User: The target is a type II toxin-antitoxin system RelE/ParE family toxin from Clavibacter michiganensis.

Target sequence: MTEPDETAPIKLEKWQDATNARGDAYVAQEGRKARMTNAATEKLTRAMSRQEKGSATPGEASSVRGIVDELRVRVDDRWYRLLFKRKGDKWVTLRLIVKKTNKLDNSDVELAKKRLAEHTWS

Starting minibinder: MSERERRILFEEIQENLFFELERMREILRREGDTPELRRRLRRFREFVERYRNLDGPEFRRAMERDLRQVEEIDRAARRQ

All structures and binding effects here are computed, not measured.

What happens with the binder swaps p.Asn16Trp, p.Phe19Ile, p.Arg40Tyr and p.Phe47Thr?

Expert: Asn16 hydrogen-bonds to target Thr57 and Glu60, Phe19 rests on target Arg74 and Trp79, and Phe47 on target Thr57 and Pro58. Arg40 has no steady partner. The calculation strongly disfavors this mutant and cannot place it reliably. Disturbing several interface positions together may be too much.

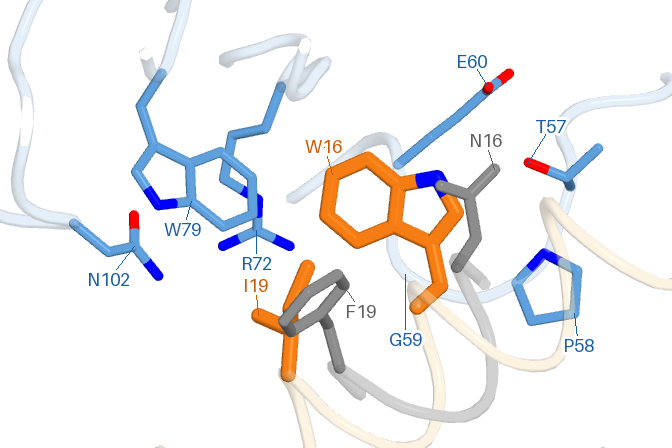
Swaps p.Asn16Trp and p.Phe19Ile near target Thr57, Glu60 and Trp79, with old side chains gray, new ones orange and target residues blue. Only one of the repeated predictions is pictured each time, with dashes for its possible hydrogen bonds; the description keeps to bonds found in a majority of the models.

User: And p.Arg50Lys?

Expert: The binder's Arg50 only grazes target Gly54. The swap is predicted to be neutral and is not kept. Lysine preserves both the charge and that marginal contact.

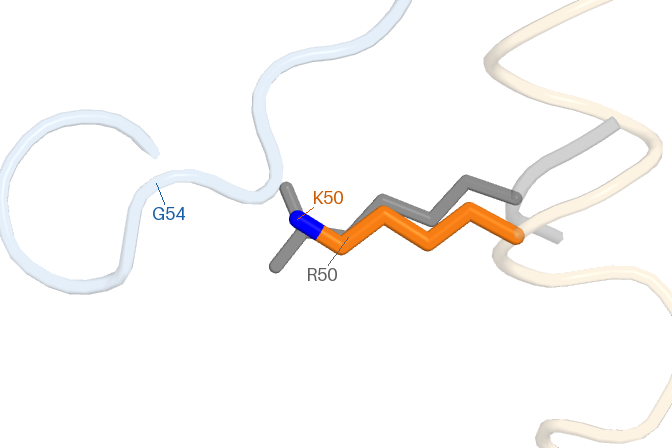
Swap p.Arg50Lys beside target Gly54.

User: What about p.Phe19Met?

Expert: Phe19 lies against target Arg74 and Trp79. The mutant is less likely to bind, by the model. Methionine keeps Trp79 but loses Arg74, suggesting that a flat ring covers this patch better than a flexible chain.

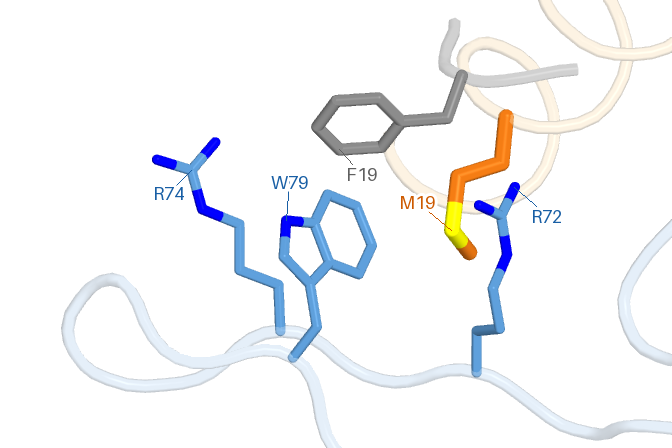
Swap p.Phe19Met with target Arg74 and Trp79.

User: How do p.Ile13Val, p.Glu15Asn, p.Leu17Glu and p.Arg40Leu fare?

Expert: Ile13 touches target Thr57, Glu15 forms a salt bridge with target Lys43, and Leu17 meets target Pro58; Arg40 has no partner. The set is predicted to be highly deleterious, and no dependable pose emerges. Removing a charge pair while putting an acid against proline could explain it.

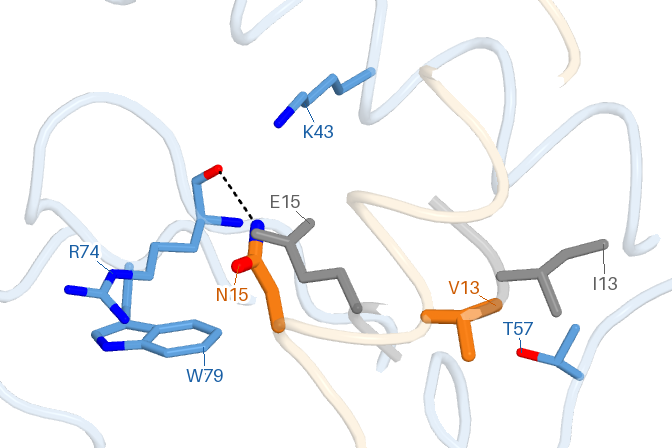
Swaps p.Glu15Asn and p.Ile13Val near target Lys43 and Thr57.

User: What do p.Arg29Glu and p.Phe47Tyr do?

Expert: Arg29 makes no lasting target contact, while Phe47, on the second helix, covers target Thr57 and Pro58. The calculation favors this mutant, which becomes the parent sequence. Tyr47 covers the same residues and Glu29 remains free, so contacts do not explain the gain.

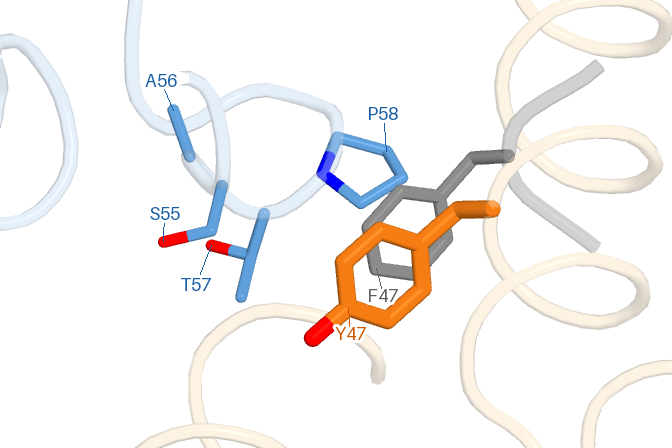
Swap p.Phe47Tyr by target Thr57 and Pro58.

User: What of p.Leu9Tyr, p.Asn16Gln, p.Phe44His and p.Tyr51Phe?

Expert: Leu9 brushes target Arg50, Asn16 bonds to target Thr57 and Glu60, Phe44 skims target Pro58, and Tyr51 leans on target Ser55. By the model, binding becomes much less likely. Tyr9 and His44 add packing and Phe51 keeps Ser55, but Gln16 trades its hydrogen bonds for one to the target's Arg72 backbone, and binder Glu12 loses its bridge to target Arg50. Those polar losses may outweigh the packing.

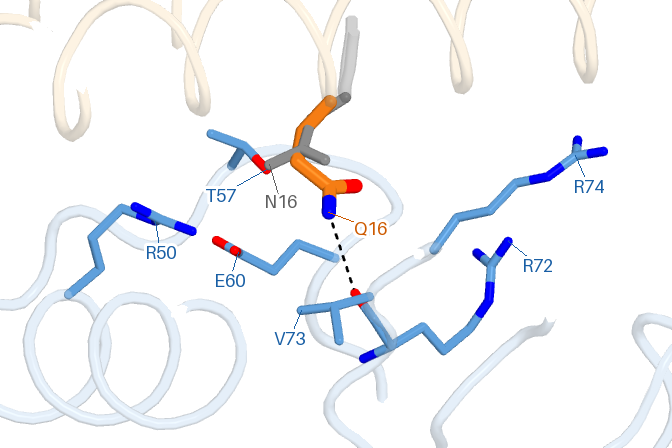
Swap p.Asn16Gln among target Thr57, Glu60 and Arg72.

User: Suppose we take p.Glu12Ala with p.Tyr47Glu?

Expert: Glu12 touches target Lys43 and bridges to target Arg46 and Arg50; Tyr47 covers target Thr57 and Pro58. The pair is strongly disfavored by the calculation. The binder sits differently, with Ala12 detached and Glu47 against target Pro58, bonding to the neighboring Gly59 backbone. The lost acid and ring probably helped hold the original pose.

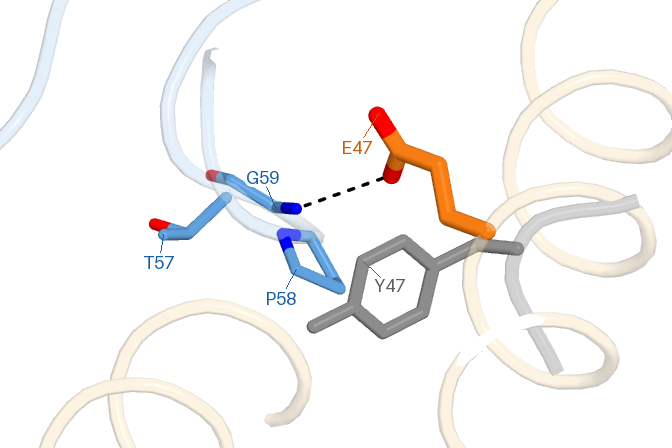
Swap p.Tyr47Glu near target Pro58 and Gly59, with the old binder overlaid on the new pose.

User: And p.Leu9Glu alone?

Expert: Leu9 has only a glancing contact with target Arg50. This swap is predicted to be beneficial and joins the parent sequence. Glu9 lies along that arginine and forms a salt bridge, plausibly suiting a positive surface better than leucine does.

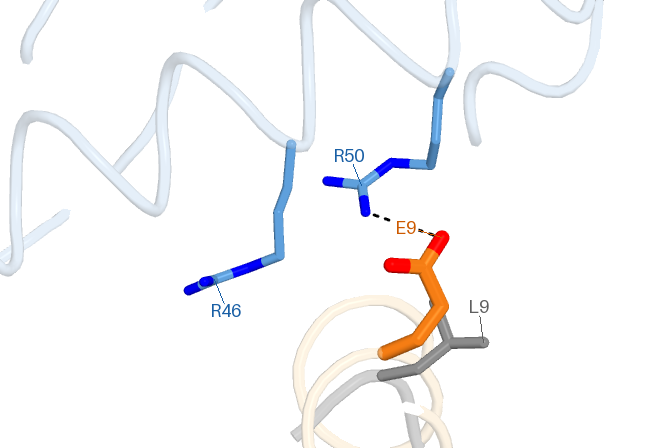
Swap p.Leu9Glu facing target Arg46 and Arg50.

User: How about p.Glu12Asp, p.Arg23Lys, p.Arg43Ile and p.Tyr51Ser?

Expert: Glu12 contacts target Lys43 and bridges to target Arg46 and Arg50. Binder Arg23 sits near the like-charged target Arg72, and binder Arg43 just reaches target Pro58. Tyr51 touches target Ser55 and bonds to the adjacent Gly54 backbone. The mutant is more likely to bind, by the model, so all four swaps enter the parent sequence. Asp12 retains the bridges, Ile43 settles on Pro58, and Lys23 and Ser51 have no steady partners. Less repulsion and better nonpolar packing may help, though no swap is isolated.

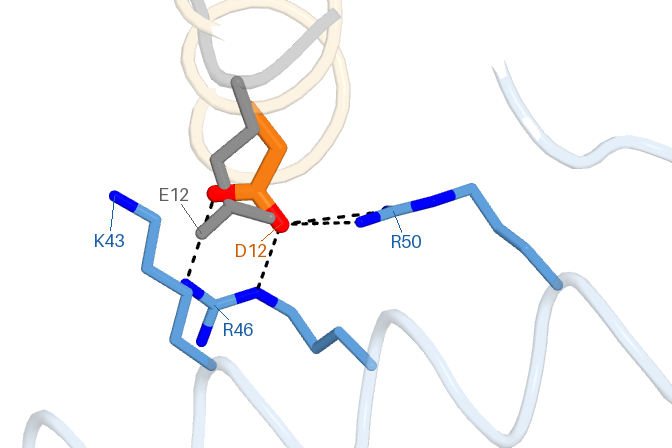
Swap p.Glu12Asp with target Lys43, Arg46 and Arg50.

User: What follows from p.Ile8Glu, p.Asp12Glu, p.Leu17Ala and p.Tyr47Phe?

Expert: Ile8 rests on target Arg46, Asp12 pairs with target Arg46 and Arg50, and Leu17 and Tyr47 both meet target Pro58. The predicted effect is severely deleterious. In a different pose, Glu12 pairs with target Lys43 instead, and Glu8 bonds to the backbone of target Asp76 and Asp77, close to their negative charges. Phe47 keeps its contacts, but Ala17 hardly reaches Pro58. Repulsion and thinner packing may both contribute.

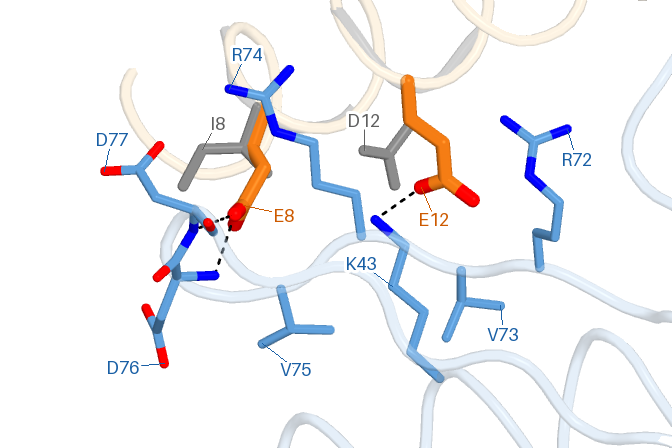
Swaps p.Asp12Glu and p.Ile8Glu near target Lys43, Asp76 and Asp77, with the old binder overlaid on the new pose.

User: What about p.Tyr47Phe by itself?

Expert: Tyr47 lies over target Thr57 and Pro58. The calculation disfavors the swap. Phenylalanine touches the same residues, so the hydroxyl seems useful for a reason the contacts do not reveal. This suggests tyrosine contributed to the earlier gain alongside p.Arg29Glu.

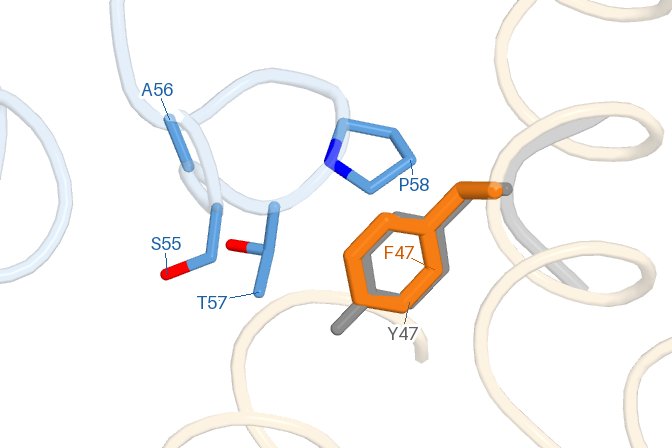
Swap p.Tyr47Phe by target Thr57 and Pro58.

User: And p.Asp12Glu with p.Arg45Phe?

Expert: Asp12 bridges to target Arg46 and Arg50, whereas Arg45 has no steady partner. Binding is less likely, by the model. Glu12 keeps the bridges but moves its packing from target Arg50 to Lys43, and Phe45 stays free. The shorter acid may fit better, although Phe45 could also be responsible.

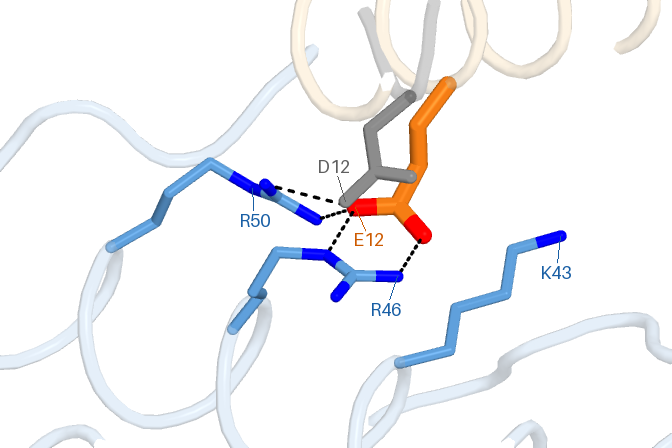
Swap p.Asp12Glu with target Lys43, Arg46 and Arg50.

User: How do p.Glu9Asn, p.Phe19Trp, p.Glu20Lys and p.Phe44Tyr turn out?

Expert: Glu9 pairs with target Arg50, and Phe19 covers target Arg74 and Trp79. Glu20 rests on target Pro58, which Phe44 brushes. The calculation heavily disfavors this mutant and leaves its placement uncertain. Losing acids against a largely positive surface is one possible cause, the bulkier tryptophan another.

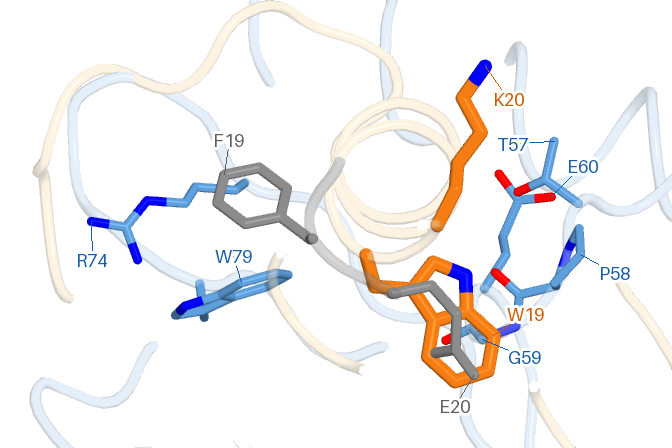
Swaps p.Phe19Trp and p.Glu20Lys near target Pro58, Arg74 and Trp79, overlaid on the parent's pose.

User: What does p.Glu9Asp do?

Expert: Glu9 forms a salt bridge with target Arg50. The swap is predicted to be strongly deleterious. Asp9 only skims target Arg46 and Arg50, though binder Asp12 gains contact with target Lys43. The charge is unchanged, so the shorter reach probably matters.

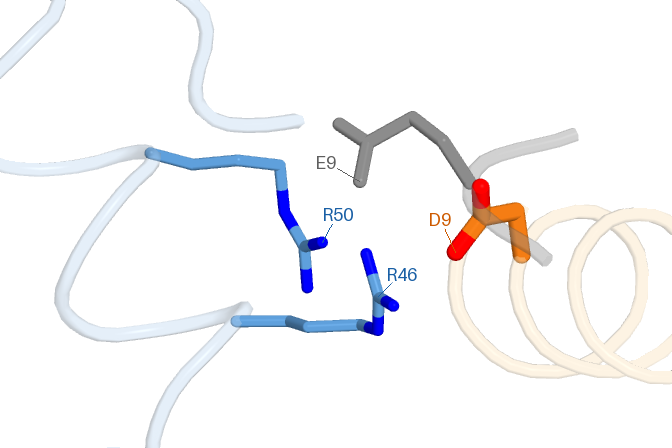
Swap p.Glu9Asp facing target Arg46 and Arg50.

User: What about p.Asp12Glu, p.Asn16Tyr, p.Leu17Ala and p.Arg52Gly?

Expert: Asp12 pairs with target Arg46 and Arg50, Asn16 bonds to target Thr57 and Glu60, and Leu17 meets target Pro58; Arg52 is free. This mutant is far less likely to bind, by the model. Glu12 keeps the bridges, but Tyr16 bonds to the target's Arg72 backbone instead, and binder Ala17 and Ile43 both lose Pro58. A looser hold on that loop is the likely cost.

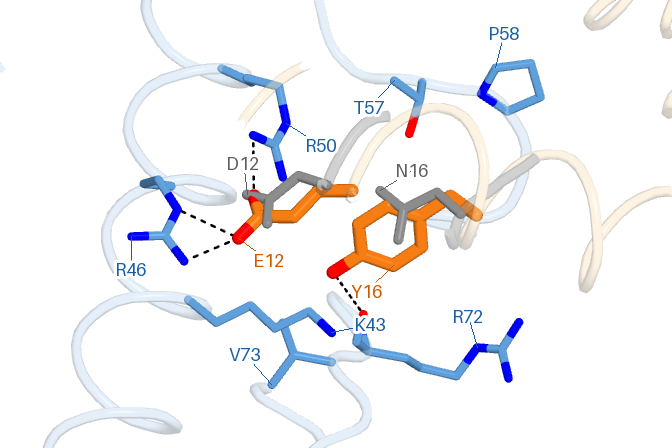
Swaps p.Asn16Tyr and p.Asp12Glu among target Arg46, Arg50, Thr57 and Arg72.

User: And p.Asp12Gln with p.Asn16His?

Expert: Asp12 engages target Arg46 and Arg50, and Asn16 engages target Thr57 and Glu60. A large deleterious effect is predicted. The binder shifts, with Gln12 and His16 bonding to the backbone of target Arg74 and Arg72, respectively. Binder Ile8, Ile13 and Glu15 lose their usual partners too, suggesting that the original polar contacts keep the first helix aligned.

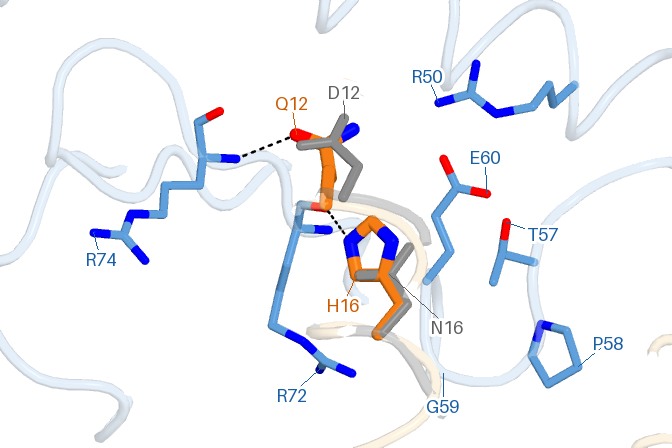
Swaps p.Asn16His and p.Asp12Gln near target Thr57, Arg72 and Arg74, with the old binder overlaid on the new pose.

User: What happens with p.Asp12Trp?

Expert: Asp12 sits against target Arg50, pairing with it and Arg46. The swap is sharply disfavored by the calculation, which finds no trustworthy pose. Tryptophan cannot form salt bridges and may crowd the site.

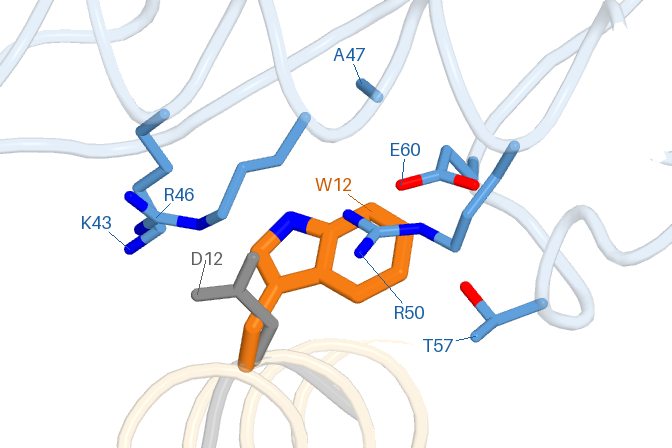
Swap p.Asp12Trp near target Arg46 and Arg50, overlaid on the parent's pose.

User: How about p.Arg4Leu, p.Glu9Trp, p.Glu20Ser and p.Tyr47Trp?

Expert: Arg4 grazes target Thr7, Glu9 bridges to target Arg50, and Glu20 and Tyr47 lie against target Pro58. The model makes binding much less likely. Trp47 keeps its packing and adds a hydrogen bond to the target's Ala56 backbone, but Leu4 and Trp9 lose contact and Ser20 scarcely reaches Pro58. The missing salt bridge probably contributes, so Trp47 cannot be judged alone.

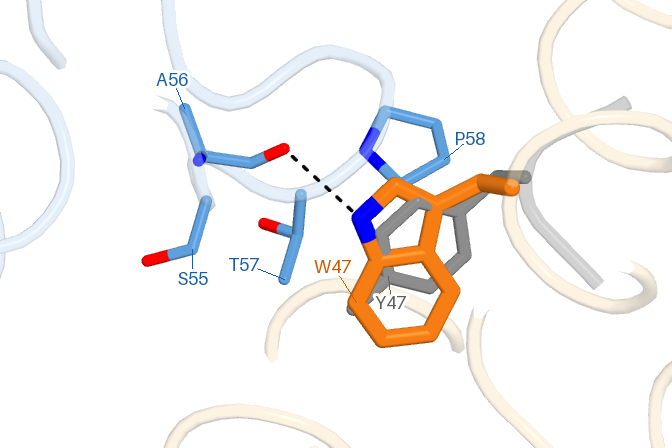
Swap p.Tyr47Trp by target Ala56, Thr57 and Pro58.

User: Which design comes out best, and what does this target want?

Expert: The best carries p.Leu9Glu, p.Glu12Asp, p.Arg23Lys, p.Arg29Glu, p.Arg43Ile, p.Phe47Tyr and p.Tyr51Ser. By the model, it is far more likely to bind than the starting design, and its interface is confidently predicted.

Its sequence: MSERERRIEFEDIQENLFFELEKMREILEREGDTPELRRRLRIFREYVERSRNLDGPEFRRAMERDLRQVEEIDRAARRQ

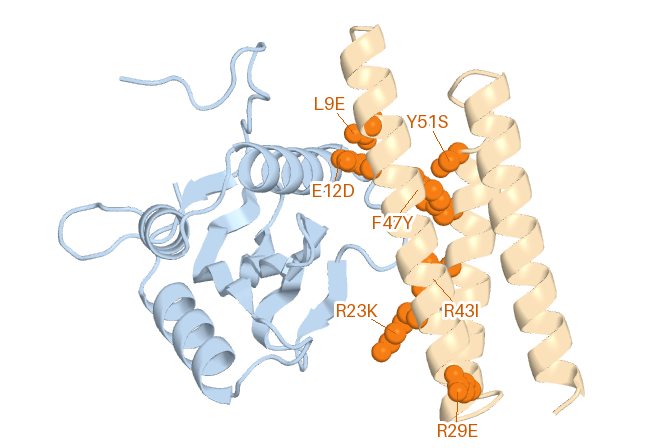
The final complex, with the target pale blue, the binder pale orange and side chains that differ from the start as orange spheres.

The predictions favor acids on the binder's first helix facing target Lys43, Arg46 and Arg50: a long glutamate at 9, an acid at 12, probably aspartate, and the retained Glu15, with Ile8 resting on Arg46. They favor a compact Asn16 bonding to target Thr57 and Glu60, and the Phe19 ring over target Arg74 and Trp79. Around target Thr57 and Pro58, the favored design packs Ile13, Leu17, Glu20, Ile43 and Tyr47, with tyrosine preferred to phenylalanine.

The predictions argue against shortening Glu9, removing the charge at 12 or replacing Phe19 with methionine. Enlarging Asn16 and stripping packing from target Pro58 also look unfavorable, although that evidence comes only from combined swaps.